# Editing a nanobody against peptidyl-prolyl cis-trans isomerase C

The only cysteine in the target sequence, from peptidyl-prolyl cis-trans isomerase C, lay in a loop at the nanobody's modelled binding site, among aromatic and aliphatic side chains. The structures and binding effects described here may be plausible, but all were computed and none was measured.

Target: MARASARHILVKTREEAEKLKQRLEKGEDFAVLAKKYSLCPSKKQGGDLGEFGPGQMVKAFDDVVFKKALLTIHGPVKTRFGFHLIQTLYRS

Starting nanobody: QVQLVESGGGLVQAGGSLRLSCAASGRTSRIPAVGWFRQAPGKEREFVAAIDMGLGSTYYADSVKGRFTISRDNAKNTVYLQMNSLKPEDTAVYYCAAEIYFREYLDRPSNYNYWGQGTQVTVSS

Structure prediction before any mutation:
Amino acid sequence: MARASARHILVKTREEAEKLKQRLEKGEDFAVLAKKYSLCPSKKQGGDLGEFGPGQMVKAFDDVVFKKALLTIHGPVKTRFGFHLIQTLYRS
Amino acid sequence: QVQLVESGGGLVQAGGSLRLSCAASGRTSRIPAVGWFRQAPGKEREFVAAIDMGLGSTYYADSVKGRFTISRDNAKNTVYLQMNSLKPEDTAVYYCAAEIYFREYLDRPSNYNYWGQGTQVTVSS
């Protein structure tokens, strides 16, 4: 069935997420910013979350990964963990 | 994948202490939260405690608050549950579990994706 691969940066506030989004859109490296600023342990892998199927991630995250454009930086997306910037790398 | 192994259970007298360990292996960088649950015979699995692996924020069931402390050691990929002032009603199989999909409620067993095999804690009166 469908699979997707994504990476993310998780921060505490919407303001932090918006500032990082602007830096990403200006061409700063996603993995470098994830390693420096992300609160998620995936920061050690540049924010990589690996592969997953539809409906596995929380809905707000799932909607981005399975419905929105690949490779574009999406967010901020709020979860109980904070605010995510999400980039879907591929979708099958 | 993620594998979780609990240890540290055993028999202890009421008022005593135990420290449980949950060792994680595999793709541990995908784990935003770890929780402890317990199940007594004939009862449903119930929430005990959880920790946010990013900020380190902790959450406890009311029945254990002030007596149990959840903590983590990132270098060892291990989460601990320090259980003090144990009571006979704490007797159960204790499970650790990993949540990897950023689900809203950390006190719901159905939101956890990987489970350990469990370790028995028995508190005698």

Numbering runs sequentially along each chain, without an antibody scheme. That cysteine, C40, formed a pocket with the target's H8, L49, M57, F61, F81 and H84, and the nanobody's CDR3 reached into it. Every edit was made to the nanobody, and each variant was built on the running best, initially the starting design.

## CDR3 and the neighboring loops

R103→I + L106→K changed two CDR3 residues. R103 had hydrogen-bonded to the backbone of target G55 and Q56, and L106 had packed against target R80. Of the two designs, the running best was predicted to be the better binder by far. The variant had no reliable pose. Lysine beside R80 might have been repelled, but the edits were not tested separately.

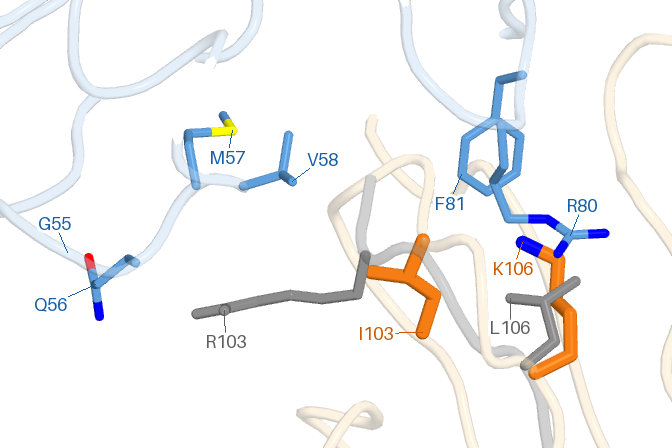
R103→I + L106→K overlaid on the earlier pose near target G55, Q56 and R80, with old side chains gray, new ones orange and target residues blue. In every panel, a dashed line is a polar contact in that particular model; some don't hold up in repeat predictions, and the text doesn't count them.

I31→D + L106→I altered a CDR1 residue that grazed target P41, along with the leucine against R80. The variant's predicted binding fell far short of the running best. No dependable complex emerged, leaving it unclear whether the new charge or the differently branched side chain mattered more.

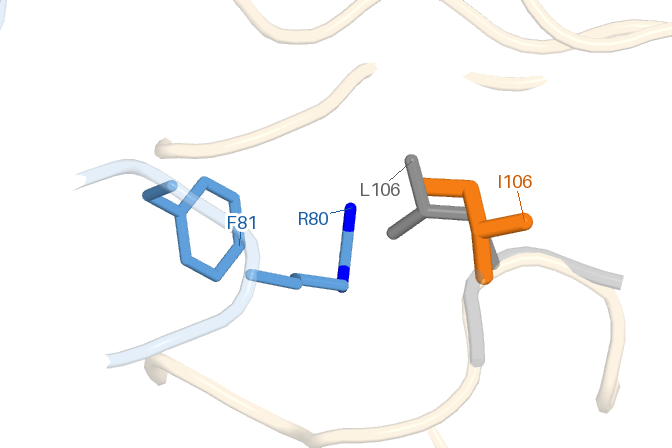
L106→I beside target R80 and F81.

F102→L + R103→A replaced the ring that filled the pocket and the arginine that reached the G55 and Q56 backbone. Against the running best, the pair was predicted to leave a much poorer binder. Its placement was uncertain. Leucine is smaller than phenylalanine and has no flat aromatic face, so it may have filled the pocket badly.

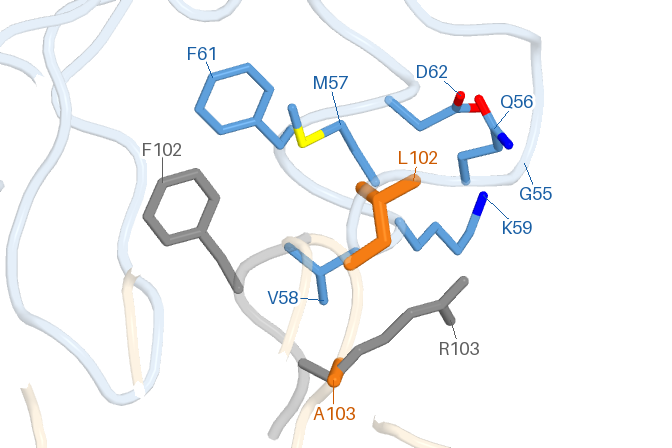
F102→L + R103→A laid onto the earlier pose, near target Q56, M57 and F61.

P32→I + L55→I changed a CDR1 proline resting on target F81 and a CDR2 leucine resting on target L39. The modelled comparison plainly favored the running best. Both isoleucines kept those contacts, and I55 also reached target K12. Elsewhere, nanobody E99 and the R103 backbone engaged R80, while the backbone hydrogen bond to target V58 passed from Y101 to F102. The R27 salt bridge to target D48 and the packing of A33 on F81 disappeared. Losing the rigid proline may have shifted the loops.

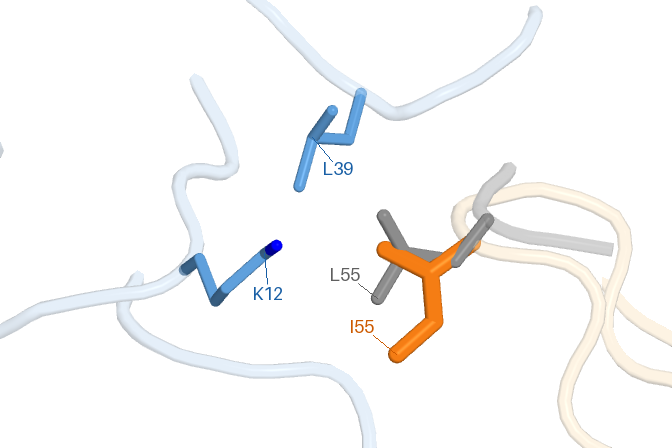
L55→I beside target K12 and L39.

R27→K + L106→Y involved the CDR1 arginine paired with D48 and the leucine against R80. The variant was predicted to outperform the running best, and it took over that role. K27 had no stable target contact and Y106 only brushed R80, but nanobody D52 gained a salt bridge to R80 and the R103 backbone gained a hydrogen bond to it. The benefit plausibly came from this indirect tightening around R80, though neither edit could be credited alone.

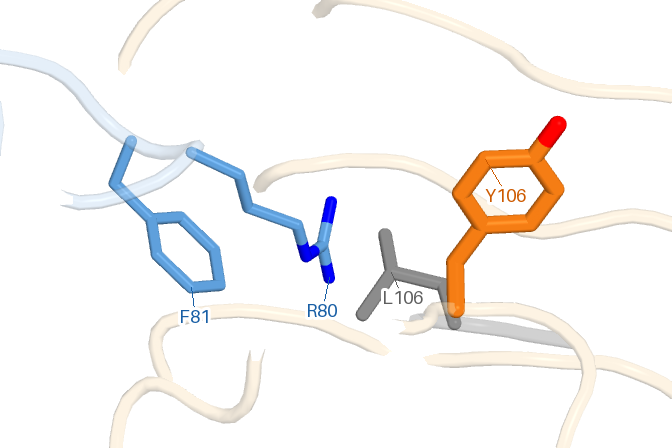
L106→Y beside target R80 and F81.

## The pocket and its rim

F102→L + Y106→L replaced the pocket ring and the tyrosine skimming R80. Against the running best, these edits were expected to weaken binding greatly. The variant could not be placed with confidence. Since the starting design had accommodated leucine at 106, the pocket edit was the stronger suspect.

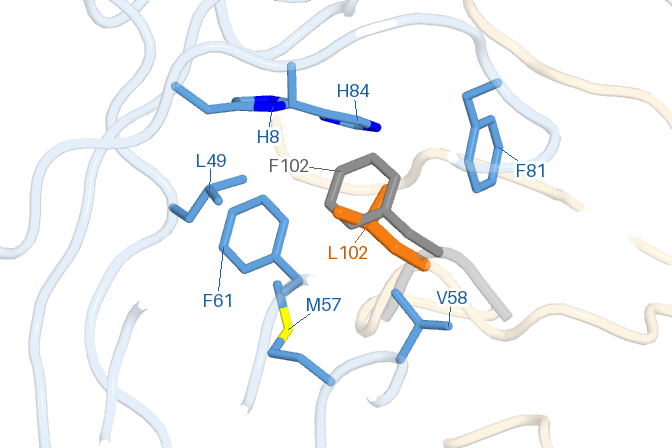
F102→L among target H8, L49, M57, F61 and H84.

I31→Y + F102→P changed the light contact with P41 and the residue in the pocket. Of the two designs, the running best was by a wide margin the better predicted binder. No trustworthy pose was found. Proline has little reach and constrains the backbone, so it probably left the pocket empty, although the bulkier Y31 could have contributed.

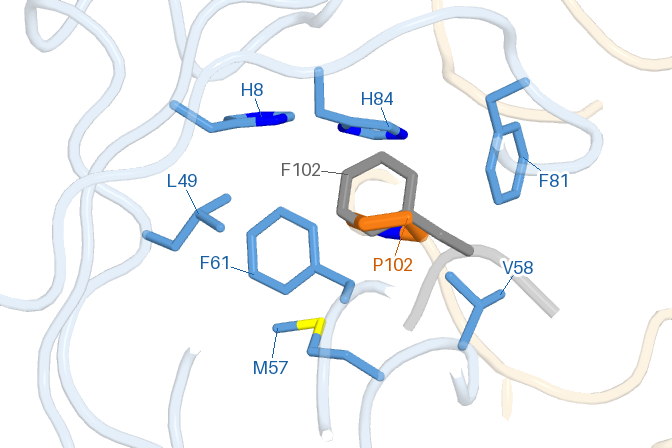
F102→P among target L49, M57, F61 and F81.

S29→N + D52→S + Y106→F touched all three CDRs. S29 had shared a backbone hydrogen bond with target S42, D52 had paired with R80 and packed on F81, and Y106 had grazed R80. In predicted binding, the variant badly underperformed the running best. Its pose was unresolved. Serine cannot supply the charge for a salt bridge, which offered one explanation among the three edits.

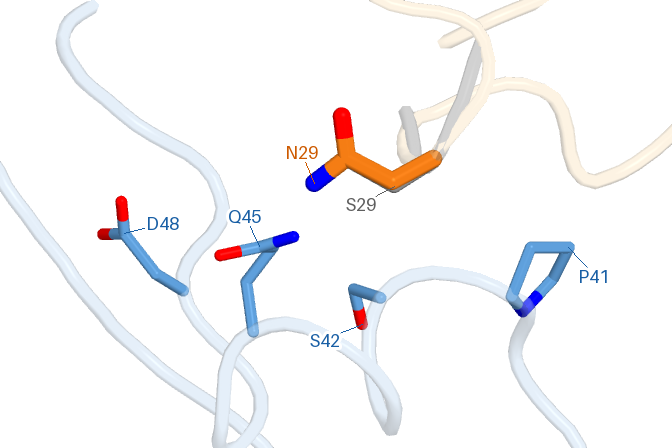
S29→N near target P41, S42 and Q45.

D52→T + F102→L replaced both the acidic partner of R80 and the pocket ring. The pair was predicted to make a far poorer binder than the running best. There was no convincing complex to inspect, but giving up a charge pair and aromatic packing together could account for the result.

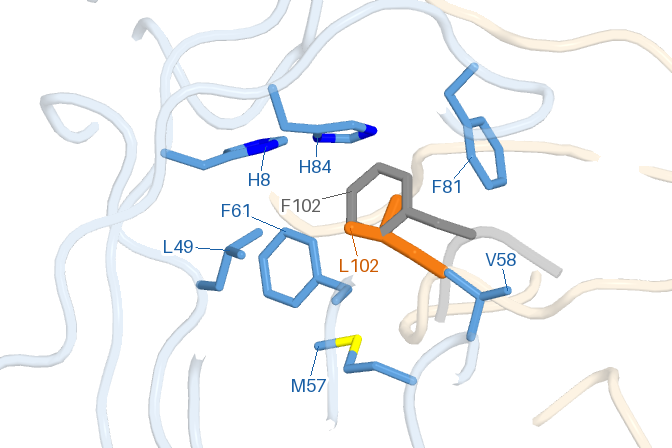
F102→L facing target H8, M57, F81 and H84.

## The L49 and Q56 edges

R30→L + G54→K changed a CDR1 arginine that packed on target L49 and hydrogen-bonded to its backbone, plus a CDR2 glycine just touching L39. Between the two designs, the prediction strongly favored the running best. The variant lacked a credible pose. Glycine allows backbone turns that other residues resist, so lysine may have strained CDR2, but R30→L could not be ruled out.

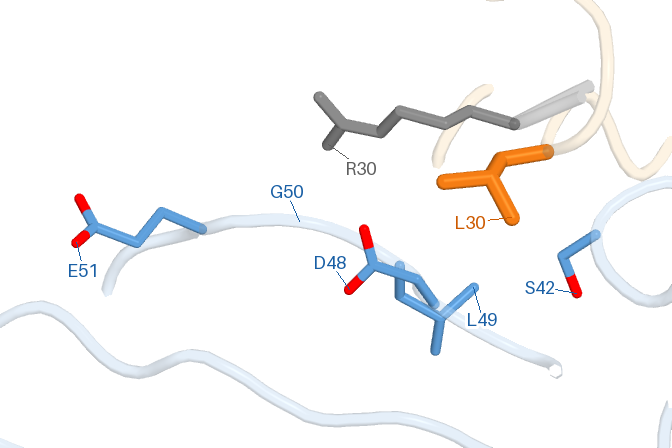
R30→L superimposed on the earlier pose, near target D48, L49 and G50.

R30→I + R103→A removed the arginines that hydrogen-bonded to the target backbone at L49 and at G55 and Q56. The variant's computed binding surpassed the running best, and both edits were carried forward. I30 still packed on L49, and A103 retained the backbone hydrogen bond to R80. The lost side-chain bonds were apparently dispensable, perhaps because long, flexible arginines are costly to hold in place. This also pointed to F102→L as the likelier problem in its earlier pairing with R103→A.

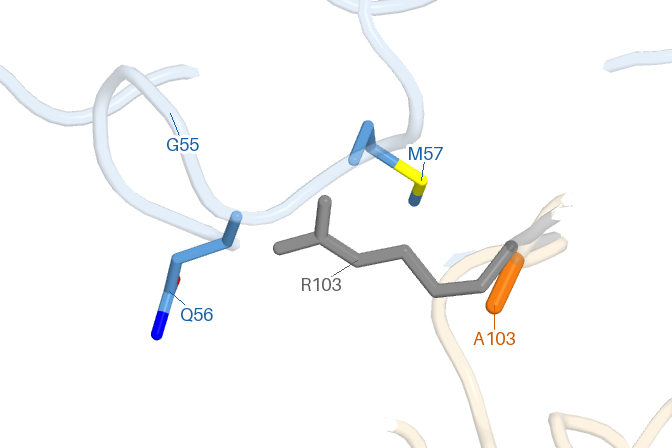
R103→A beside target G55, Q56 and M57.

P32→N + G54→R + Y101→F altered the proline on F81, the glycine grazing L39 and P41, and a CDR3 tyrosine. Y101 had packed on Q56 and M57, hydrogen-bonded to Q56 and made a backbone bond with V58. Against the running best, the edits were predicted to leave a much weaker binder. No pose was well supported. Phenylalanine lacks the hydroxyl available to bond with Q56, and the other two edits could have reshaped their loops.

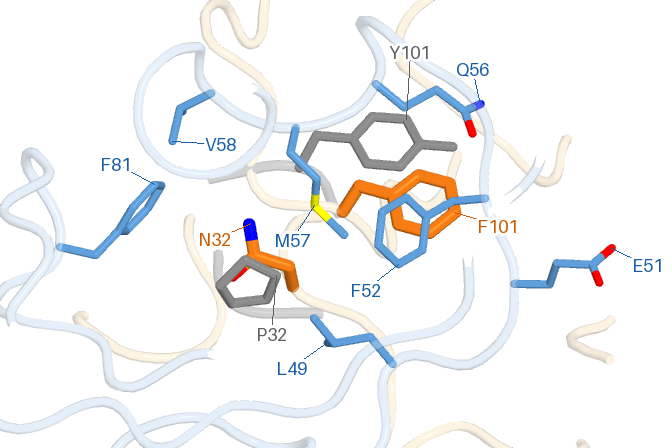
Y101→F and P32→N, with target L49, Q56, M57 and F81.

## Around R80, F81 and P41

Y59→K + E99→L changed a CDR2 tyrosine that by then only brushed R80 and a CDR3 glutamate lightly touching F81. The running best was expected to be much the better binder of the two. The variant's position remained uncertain. Adding a positive charge and removing a negative one near R80 may have been unfavorable, however light the original contacts.

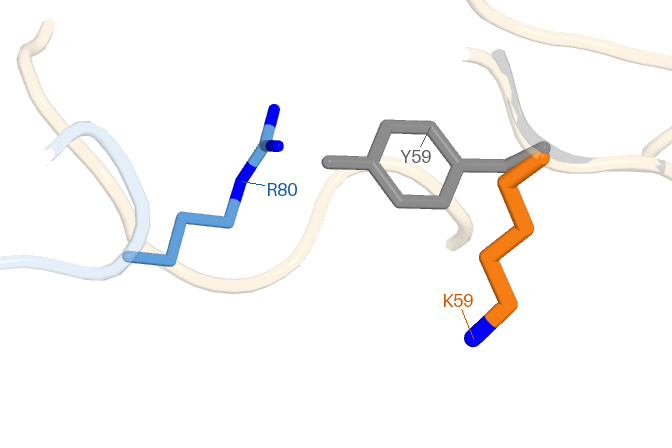
Y59→K placed on the earlier pose beside target R80.

S29→W + I31→L replaced the serine whose backbone bonded to S42 and the isoleucine grazing P41. The variant's modelled binding trailed far behind the running best. Yet W29 kept the backbone bond and packed on target P41, S42 and Q45, L31 still brushed P41, and E99 gained a salt bridge to R80. The contacts did not explain the result.

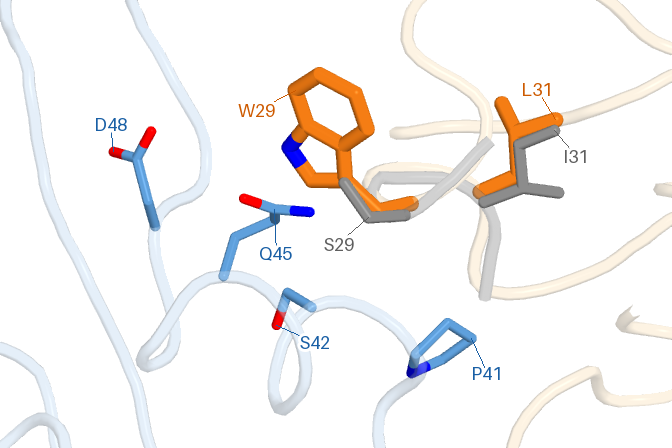
S29→W and I31→L near target P41, S42 and Q45.

D52→N + F102→S + Y106→V changed the partner of R80 and F81, the pocket ring, and the tyrosine now packed on R80. Relative to the running best, these edits were predicted to reduce binding sharply. No reliable complex formed in the model. A small, polar serine seemed a poor match for the largely hydrophobic pocket, and asparagine also removed the charge facing R80.

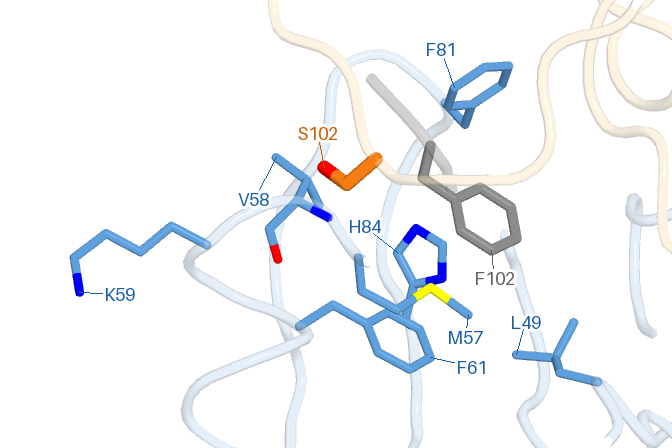
F102→S overlaid on the earlier pose among target L49, M57, F61 and F81.

## CDR3 along Q56 to V58

G54→R + I100→T + Y101→N altered the glycine near L39 and P41, an isoleucine just touching M57, and the tyrosine lying along Q56 to V58. Of the two designs, the running best was the far better predicted binder. The variant had no settled pose. Smaller, polar side chains probably covered M57 less well, although losing G54 was another possible cause.

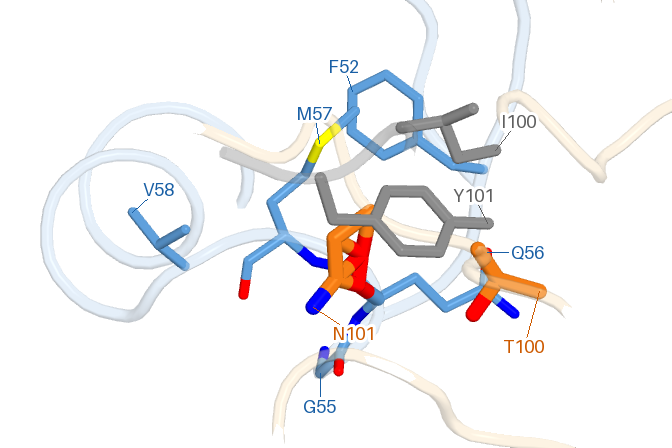
Y101→N and I100→T near target Q56, M57 and V58.

D52→T + A103→Y replaced the aspartate contacting R80 and F81 and the alanine whose backbone bonded to R80. The variant was computed to underperform the running best by a large margin. T52 kept the F81 packing but lost the salt bridge, while E99 gained one to R80. Y103 kept its backbone bond, packed on V58 and hydrogen-bonded to the Q56 backbone, but F102 lost contact with C40. The additions apparently did not offset the lost D52 charge pair or the altered seating of F102.

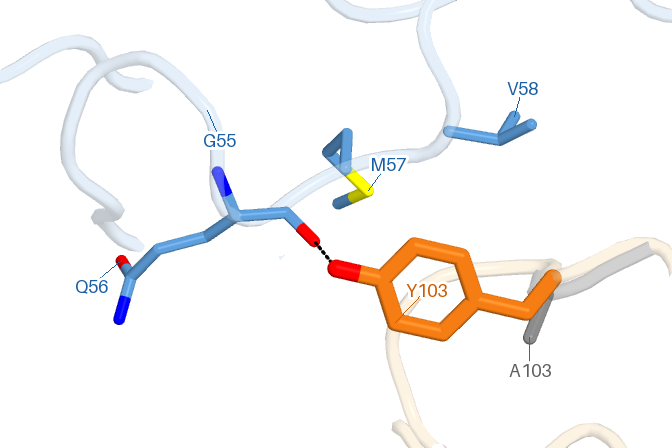
A103→Y beside target G55, Q56 and V58.

K27→R + A103→G + N113→Q changed that same alanine and two residues with no lasting target contact, in CDR1 and CDR3. Against the running best, the edits were predicted to leave a better binder, and all were kept. R27 restored the salt bridge to D48, G103 preserved the backbone bond to R80, and Q113 made no steady contact. The recovered charge pair was a plausible contributor, and glycine may have eased the turn after F102, but no edit was isolated.

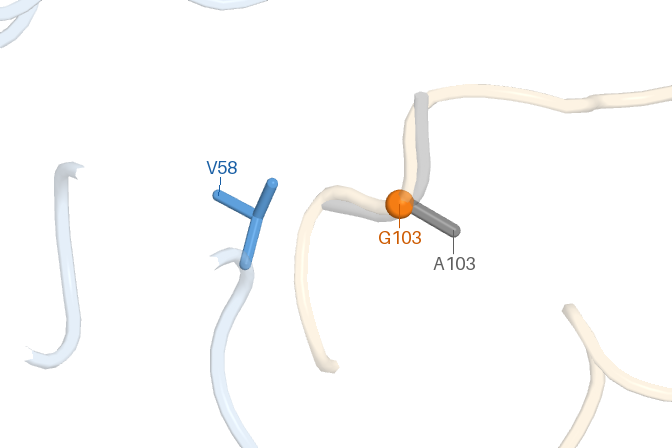
A103→G near target V58.

## The interface as a whole

That variant was the overall best, predicted to bind far better than the start and with a confidently modelled interface. Its net edits were R30→I + R103→G + L106→Y + N113→Q.

Final nanobody: QVQLVESGGGLVQAGGSLRLSCAASGRTSIIPAVGWFRQAPGKEREFVAAIDMGLGSTYYADSVKGRFTISRDNAKNTVYLQMNSLKPEDTAVYYCAAEIYFGEYYDRPSNYQYWGQGTQVTVSS

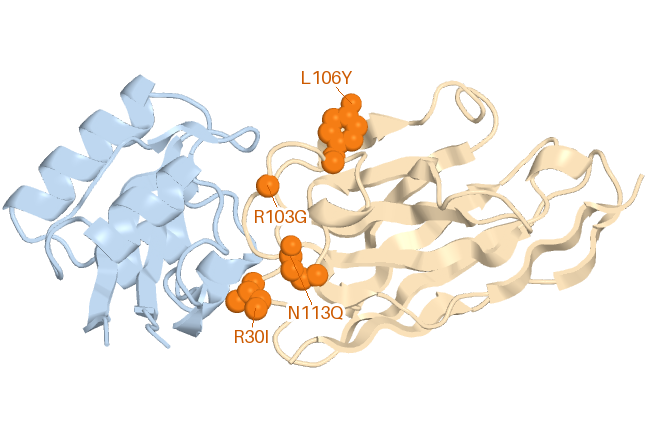
The final complex, with the target pale blue, the nanobody pale orange and side chains that differ from the start shown as orange spheres.

The predictions favored phenylalanine at nanobody position 102 in the C40 pocket, flanked by Y101 against target Q56 and M57. Around target R80 and F81, they favored an acidic D52, packing from P32, A33, E99 and Y106, and a hydrogen bond from Y59. Position 103 reached R80 through its backbone, so alanine or glycine sufficed. At the edges, the preferred design placed arginine at 27 against target D48, serine at 29 by S42, isoleucine at 30 on L49 and leucine at 55 on L39.

The predictions disfavored variants that shrank F102, neutralized D52, replaced P32 or Y101, put a long basic residue at 54, or added lysine near R80. Those edits always came with others, so each caution remains an inference. Extra contacts from bulky rings at 29 or 103 brought no predicted gain in the combinations tried.